# Shaping a minibinder against a Streptomyces GNAT family acetyltransferase

The starting design is a 72-residue minibinder that lays its helix across a GNAT family acetyltransferase from Streptomyces. All structures here are computed models, and every outcome is predicted from them rather than measured.

Target sequence: MSDPEIRDDRAAGRLEAVSGGEVVGRIEYFVLESPERALVPVHTVVEPAHEGKGIAGSLARELYALAGREHSAVASLCPYVTKWAERHPDEAQPADEALHAAAKDWLRAHPGRF

Starting binder sequence: DPETREYIFKNGDGRYIVVTVIRDKNGKIYAYMYKEKLDENGNPVELPPMLPVTEEEVEDLILIARALAARR

Predicted starting complex, target first:
């Protein structure tokens, strides 16, 4: 069984795990520009046939790596990503409370963005 | 007996986004968000993991589900 490759569809706001040419898992996110640039994951999904293979964890890890390469924070609104980050403090710098609150405020103001 | 509540958001293309919240007798809360839709072949689209959550995280899931359902 091939390991999935992870690709970023920035225009769609999706970080996708692909196996055999098909998306088998994803993180959906938006980009916050103020008070600082942040990726804001909101939804994590893994196809049922691929659960238990570490795909969601690999997606969370790549999200934080992607943010780091862009010098962006991560302000998670997704419980899976939040719990993953708590378990991996060496790979996931927490967002401050003000940034997290700004992400929620943005989502309230733009409900159709996703 | 656990208490289960569902918050259902329907968008205009026939998809549902559902937040299921389960509160057990000990006050522990589990929740998940999923799309409840069959694909073109009749198969379920997604089955998300159930996670332990706080009350604030439940509110966040409902906010997110409403925002996703507002998409066209």
């Amino acid at each position: 069984m091939s390991d999935p490759e992870i690709r970023d569809d920035r225009a769609a706001g999706r970080l996708e795990a692909v196996s055999g040419g098909e998306v088998v898992g994803r993180i959906e996110y938006f980009v916050l520009e103020s008070p600082e640039r942040a990726l804001v994951p909101v939804h994590t999904v893994v196809e049922p046939a691929h659960e238990g293979k570490g795909i969601a964890g690999s997606l969370a890890r790549e999200l934080y790596a992607l943010a780091g390469r862009e010098h962006s924070a991560v302000a998670s609104l997704c419980p899976y990503v939040t719990k993953w980050a708590e378990r991996h403090p060496d790979e996931a710098q927490p967002a401050d409370e003000a940034l997290h609150a700004a992400a929620k405020d943005w989502l309230r103001a733009h409900p159709g963005r996703f | 007996d656990p208490e289960t509540r569902e918050y259902i958001f329907k968008n205009g293309d026939g998809r549902y986004i559902v937040v299921t919240v389960i509160r057990d007798k000990n006050g522990k809360i589990y929740a998940y968000m999923y799309k409840e839709k069959l694909d073109e072949n009749g198969n379920p689209v997604e089955l998300p993991p159930m996670l332990p959550v706080t009350e604030e995280e439940v509110e966040d899931l409902i906010l997110i589900a409403r925002a996703l359902a507002a998409r066209r």

At one end of the binder's helix, E56 and D60 form salt bridges with target K104, and E57 with K83. Along its length, L61 lies against target P79, L63 against L107 and R108, and I64 against V42 and L77. Binder A67 and L68 meet target F114, A70 meets P111, and R71 pairs with E28. Beside the helix, the binder's third strand sets M33 on target H43 and K35 near R26, while a loop brings L51 to target P79 and Y80.

## Trial 1: V45F and E46R

The loop mutations V45F and E46R are predicted to be neutral, so the starting sequence remains the working design. Both original residues only brush target P48, and neither replacement finds a lasting partner.

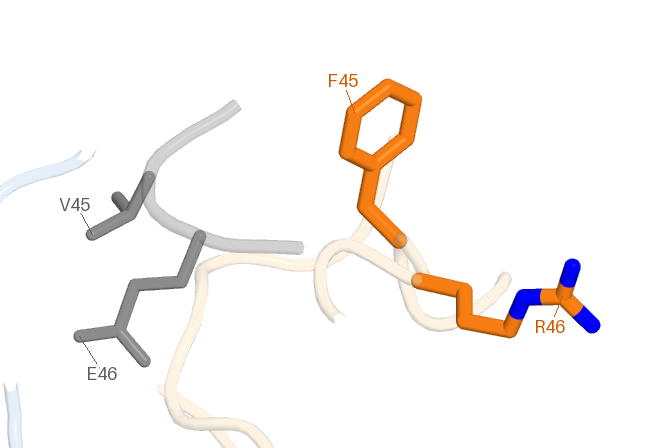
V45F and E46R with the old binder overlaid on the new pose, old side chains gray and new ones orange; target residues, blue elsewhere, are too distant to appear. Only one of the repeated predictions is pictured each time, with dashes for its possible hydrogen bonds; a bond that most other predictions lack is treated as absent in the text.

## Trial 2: L61Q

L61Q is predicted to stabilize the complex and is kept. The glutamine preserves leucine's contact with target P79 and adds a hydrogen bond to the backbone of L77. The gain probably comes from satisfying a polar group that leucine cannot.

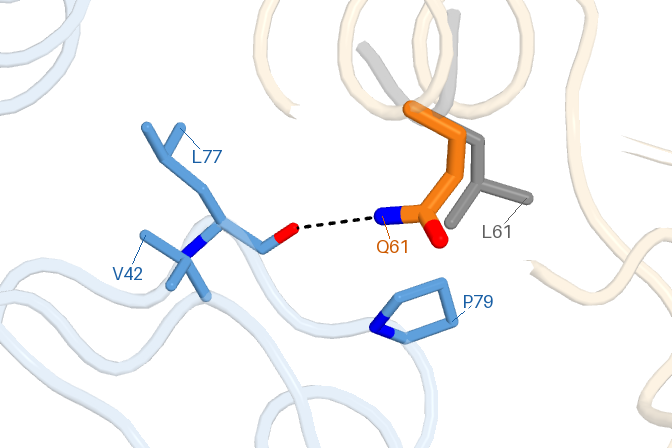
L61Q beside target V42, L77 and P79.

## Trial 3: I64V and L68M

With I64V and L68M in the helix, the modelled interface improves, and both are carried forward. The smaller valine still touches target V42 and L77. Methionine reaches target H43 and F114, where the working design's leucine meets only F114. Less bulk and more flexibility may seat the helix better, though the two effects cannot be separated.

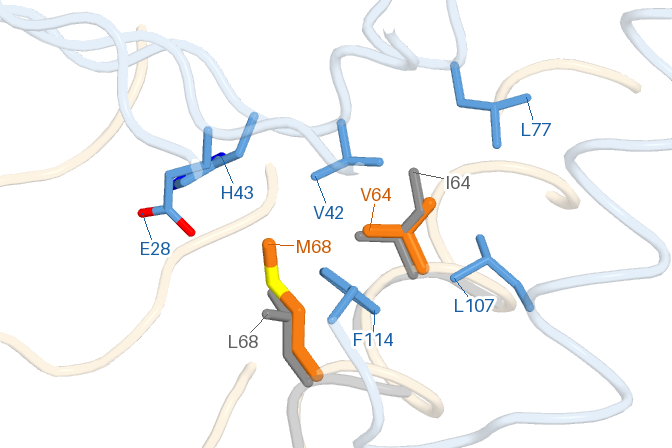
I64V and L68M among target V42, H43, L77 and F114.

## Trial 4: E46W and V64L

E46W with V64L scores below the working design and is dropped. In the loop, tryptophan trades a salt bridge with target R26 for broad contact around V23, V24 and V45. In the helix, leucine keeps target V42 but exchanges L77 for L107, and binder A67 loses target F114. Either mutation could be responsible.

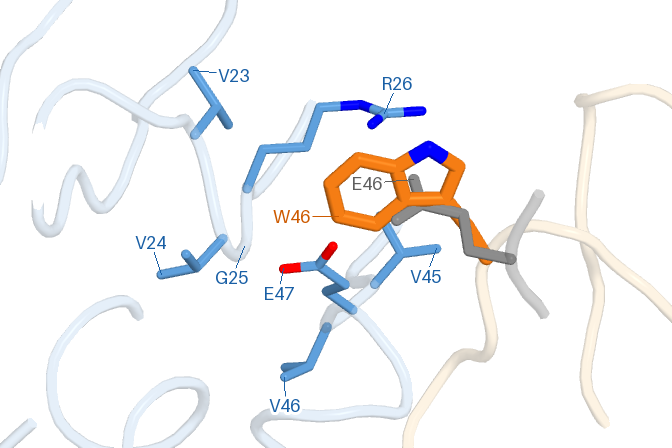
E46W against target V23 to R26 and V45 to E47.

## Trial 5: M33L, P52A and E57Q

Together, M33L, P52A and E57Q are predicted to be beneficial, and all enter the working design. Leucine rests on target H43 as methionine did, and position 52 still only grazes target K83. Glutamine gives up the salt bridge to K83 for faint contact with target P79 and T82. These contacts do not explain the gain.

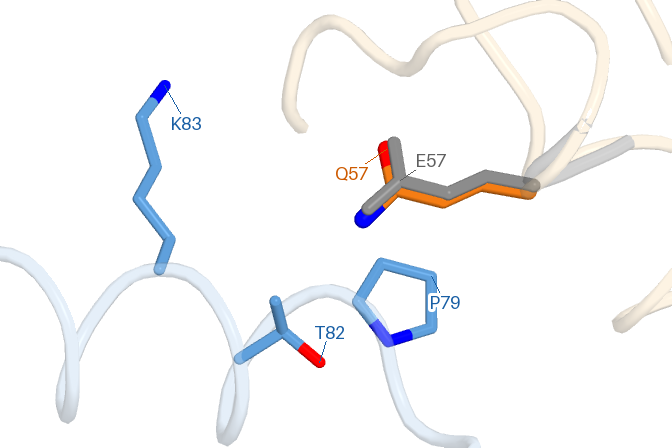
E57Q near target P79, T82 and K83.

## Trial 6: P49G and V64L

Combining P49G with V64L is predicted to destabilize the complex strongly, and neither is kept. Glycine loses proline's light touch on target T44 and Y80 and may loosen the loop. Leucine again reaches target L107, while binder A67 parts from target F114 and M68 from H43. The recurring loss at F114 suggests that leucine displaces the helix, although V64L is not tested alone.

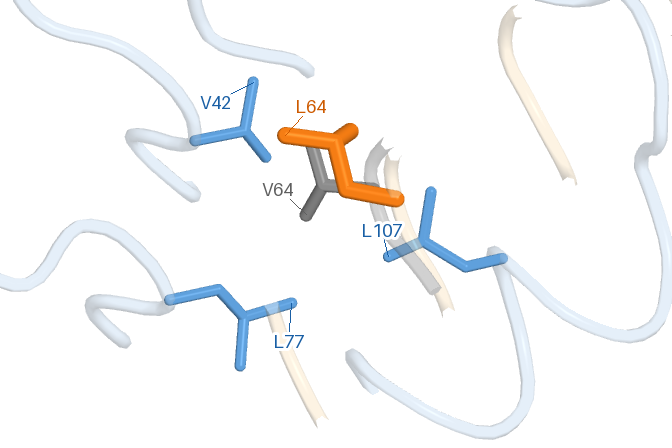
V64L with target V42, L77 and L107.

## Trial 7: K35N and A67L

With K35N and A67L, the modelled interface deteriorates, so the working design stands. Asparagine removes a positive charge near target R26, which ought to be harmless. Leucine adds contact with target L107 and P111, but alanine's backbone hydrogen bond to G112 disappears, and binder A70 leaves P111. Crowding at position 67 seems the likelier cause.

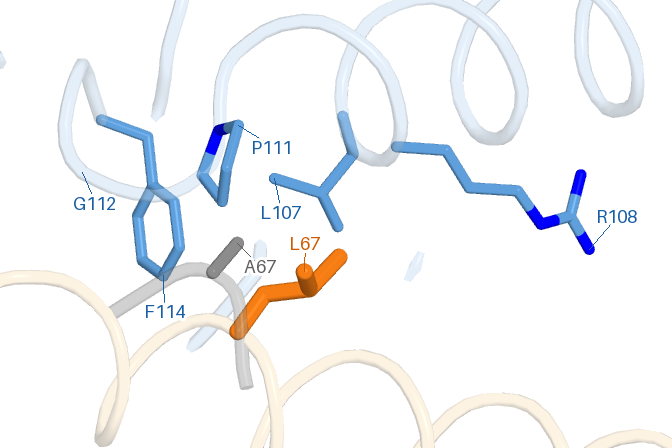
A67L amid target L107, P111, G112 and F114.

## Trial 8: K35E and E46P

K35E and E46P together score above the working design and are adopted. Glutamate replaces a like charge near target R26 with an opposite one, though it makes little direct contact. Proline gives up position 46's salt bridge to R26 and settles on target P48. Binder P49 also gains target E51, and A67 gains L107. Relieved repulsion and a stiffer loop are both plausible contributors.

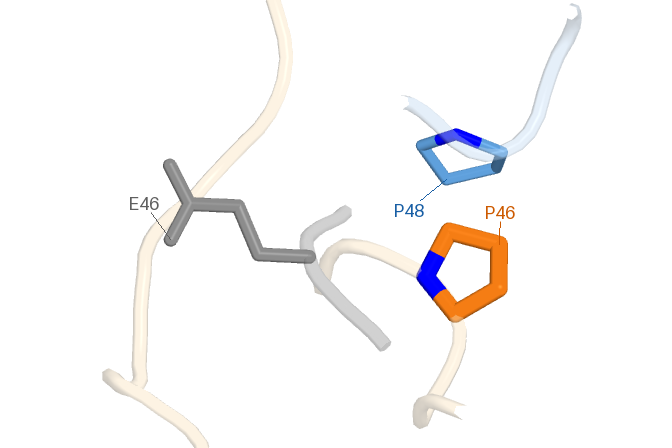
E46P beside target P48, with the old binder overlaid on the new pose.

## Trial 9: I8R and K28N

I8R and K28N leave the prediction essentially unchanged and are not retained. These positions, on the binder's first and third strands, make no persistent contact with the target before or after mutation.

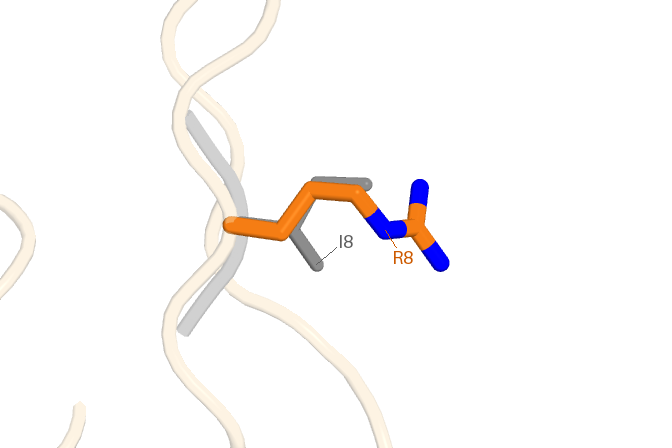
I8R, with no target residue near enough to draw.

## Trial 10: V64F

V64F alone is predicted to be strongly deleterious and is rejected. The ring extends beyond target V42 to H43 and F114, apparently at its neighbors' expense: binder M68 loses H43, A67 loses F114, and Q61 loses its hydrogen bond to target L77. The site seems too tight for an aromatic side chain.

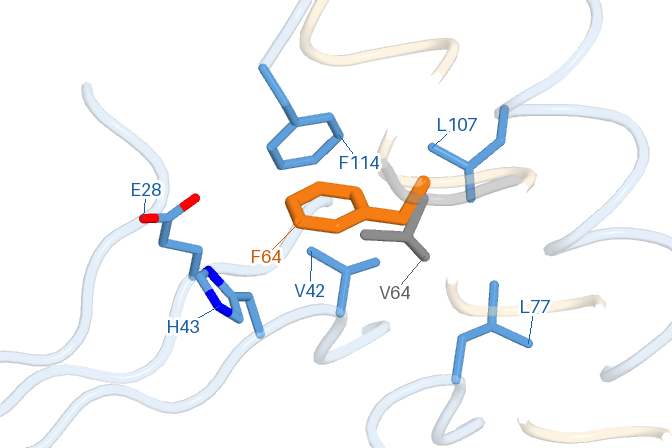
V64F surrounded by target V42, H43, L77 and F114.

## Trial 11: D60E and A67Q

D60E with A67Q scores level with the working design, which stays as it is. Glutamate keeps the salt bridge to target K104 and adds a hydrogen bond to H100. Glutamine bonds to the backbone of target L107 and G112, while binder L33 slips off target H43. The new polar contacts may only repay the cost of desolvating and ordering longer side chains.

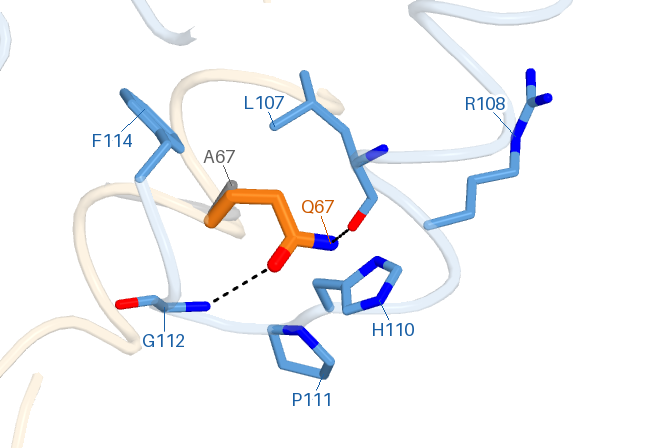
A67Q with target L107, P111, G112 and F114.

## Trial 12: Q57T

Q57T is predicted to destabilize the complex, so glutamine stays. Threonine presses on target P79, which glutamine only skims, but binder V53 loses P79 and L33 loses target H43. A β-branched residue, generally a poor fit for a helix, may shift the nearby packing.

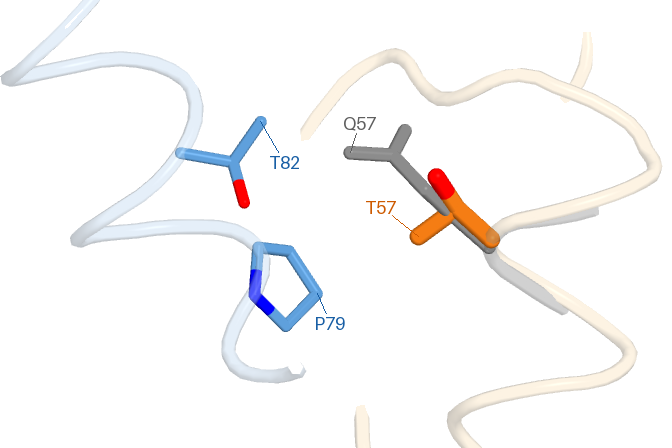
Q57T next to target P79 and T82.

## Trial 13: L51Y, Q57F and Q61T

Under L51Y, Q57F and Q61T, the modelled interface deteriorates sharply, and the set is discarded. Tyrosine keeps target P79 but swaps Y80 for H43, which binder L33 loses. Phenylalanine spreads over target P79, T82 and K83, while threonine forfeits the bond to L77's backbone. Binder P46 and P49 also lose their partners. Both crowding and the missing hydrogen bond could contribute.

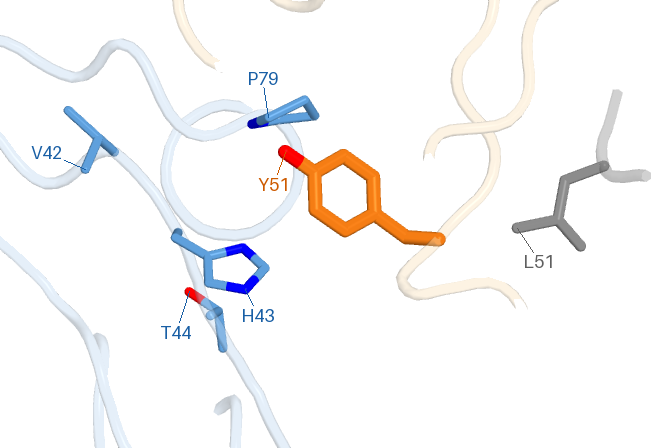
L51Y near target H43 and P79, with the old binder overlaid on the new pose.

## Trial 14: P46T and A67Y

P46T plus A67Y is predicted to be deleterious and is set aside. Threonine makes less contact with target P48 than proline, and binder P49 loses target E51. Tyrosine touches a wide patch, including target W106, H110 and F114, but lacks alanine's backbone bond to G112. The extra surface apparently cannot offset these losses.

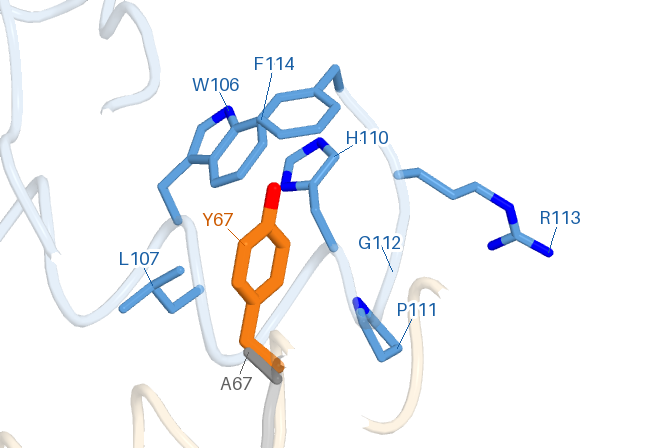
A67Y against target W106, L107 and H110 to F114.

## Trial 15: P48V and L51V

The binder mutations P48V and L51V have little predicted effect and are not carried forward. V48 remains peripheral, and V51 keeps target P79 and Y80 while adding K83. The loop seems to exchange comparable contacts: binder L47 gains a backbone hydrogen bond with target V46, as binder P46 moves from target P48 to V45 and E47.

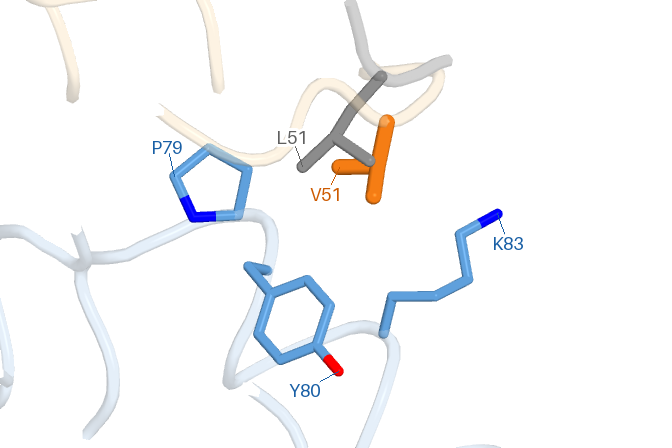
L51V beside target P79, Y80 and K83.

## Trial 16: L33Y and A70L

L33Y and A70L score far below the working design, and both are dropped. Each larger residue keeps its predecessor's partner, target H43 and P111 respectively, but binder Q61 loses its bond to target L77. Added bulk at either site may tilt the binder.

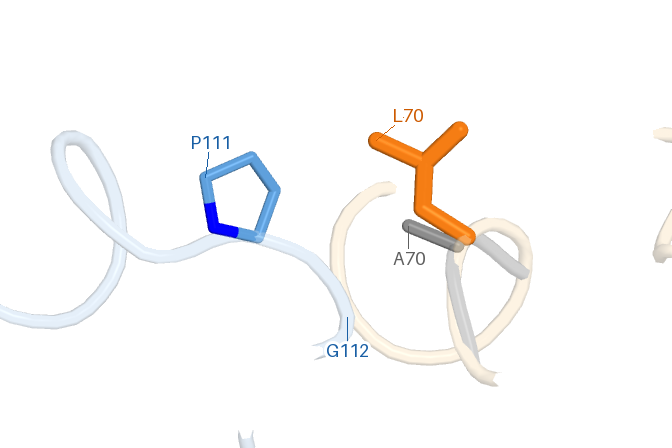
A70L with target P111 and G112.

## Trial 17: L33W and A52P

L33W with A52P is predicted to destabilize the complex greatly and is not kept. Tryptophan stays on target H43 and proline, like alanine, grazes K83, while binder P49 loses target E51. So small a change in contacts hardly explains the drop, though an aromatic at position 33 again accompanies a large loss.

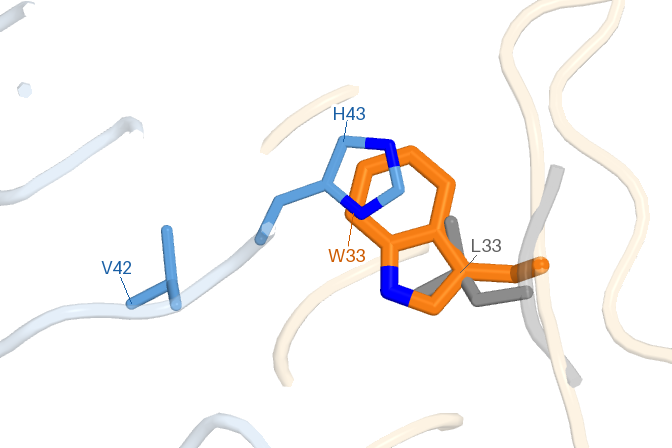
L33W beside target V42 and H43.

## The final design

The best design carries M33L, K35E, E46P, P52A, E57Q, L61Q, I64V and L68M. It scores far above the start, and its interface is predicted with confidence.

Final binder sequence: DPETREYIFKNGDGRYIVVTVIRDKNGKIYAYLYEEKLDENGNPVPLPPMLAVTEEQVEDQILVARAMAARR

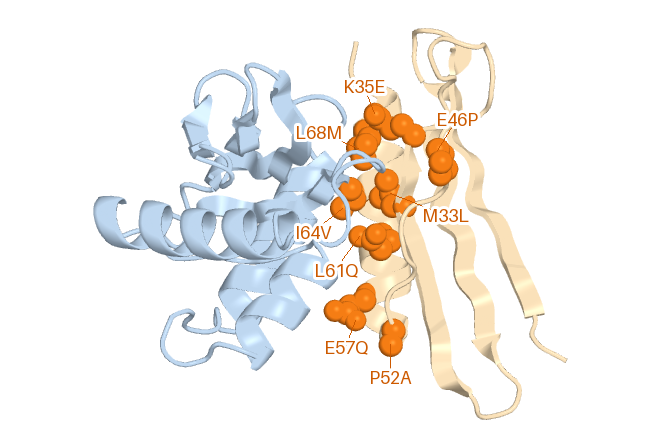
The final complex, with the target pale blue, the binder pale orange and the mutated side chains as orange spheres.

## What this target wants

The predictions favor a closely seated helix with charged anchors at both ends: binder E56 and D60 against target K104, and R71 against E28. Between them, glutamine at 61 bonds to the backbone of target L77 and is the only gain traced to a single mutation. Modest nonpolar side chains supply the packing, with L63 on target L107, V64 on V42, A67 and M68 on F114, and A70 on P111.

Outside the helix, the models favor leucine at 33 on target H43 and an aliphatic residue at 51 on target P79 and Y80. Glutamate at 35 and proline at 46 are favored as a pair.

The clearest things to avoid are phenylalanine at 64 and threonine at 57. Leucine at 64, aromatics at 33 and large hydrophobic residues at 67 also look unfavorable, though they appear only alongside other mutations. Extra contact area is not predicted to help when it costs the hydrogen bonds to the target backbone at L77 or G112.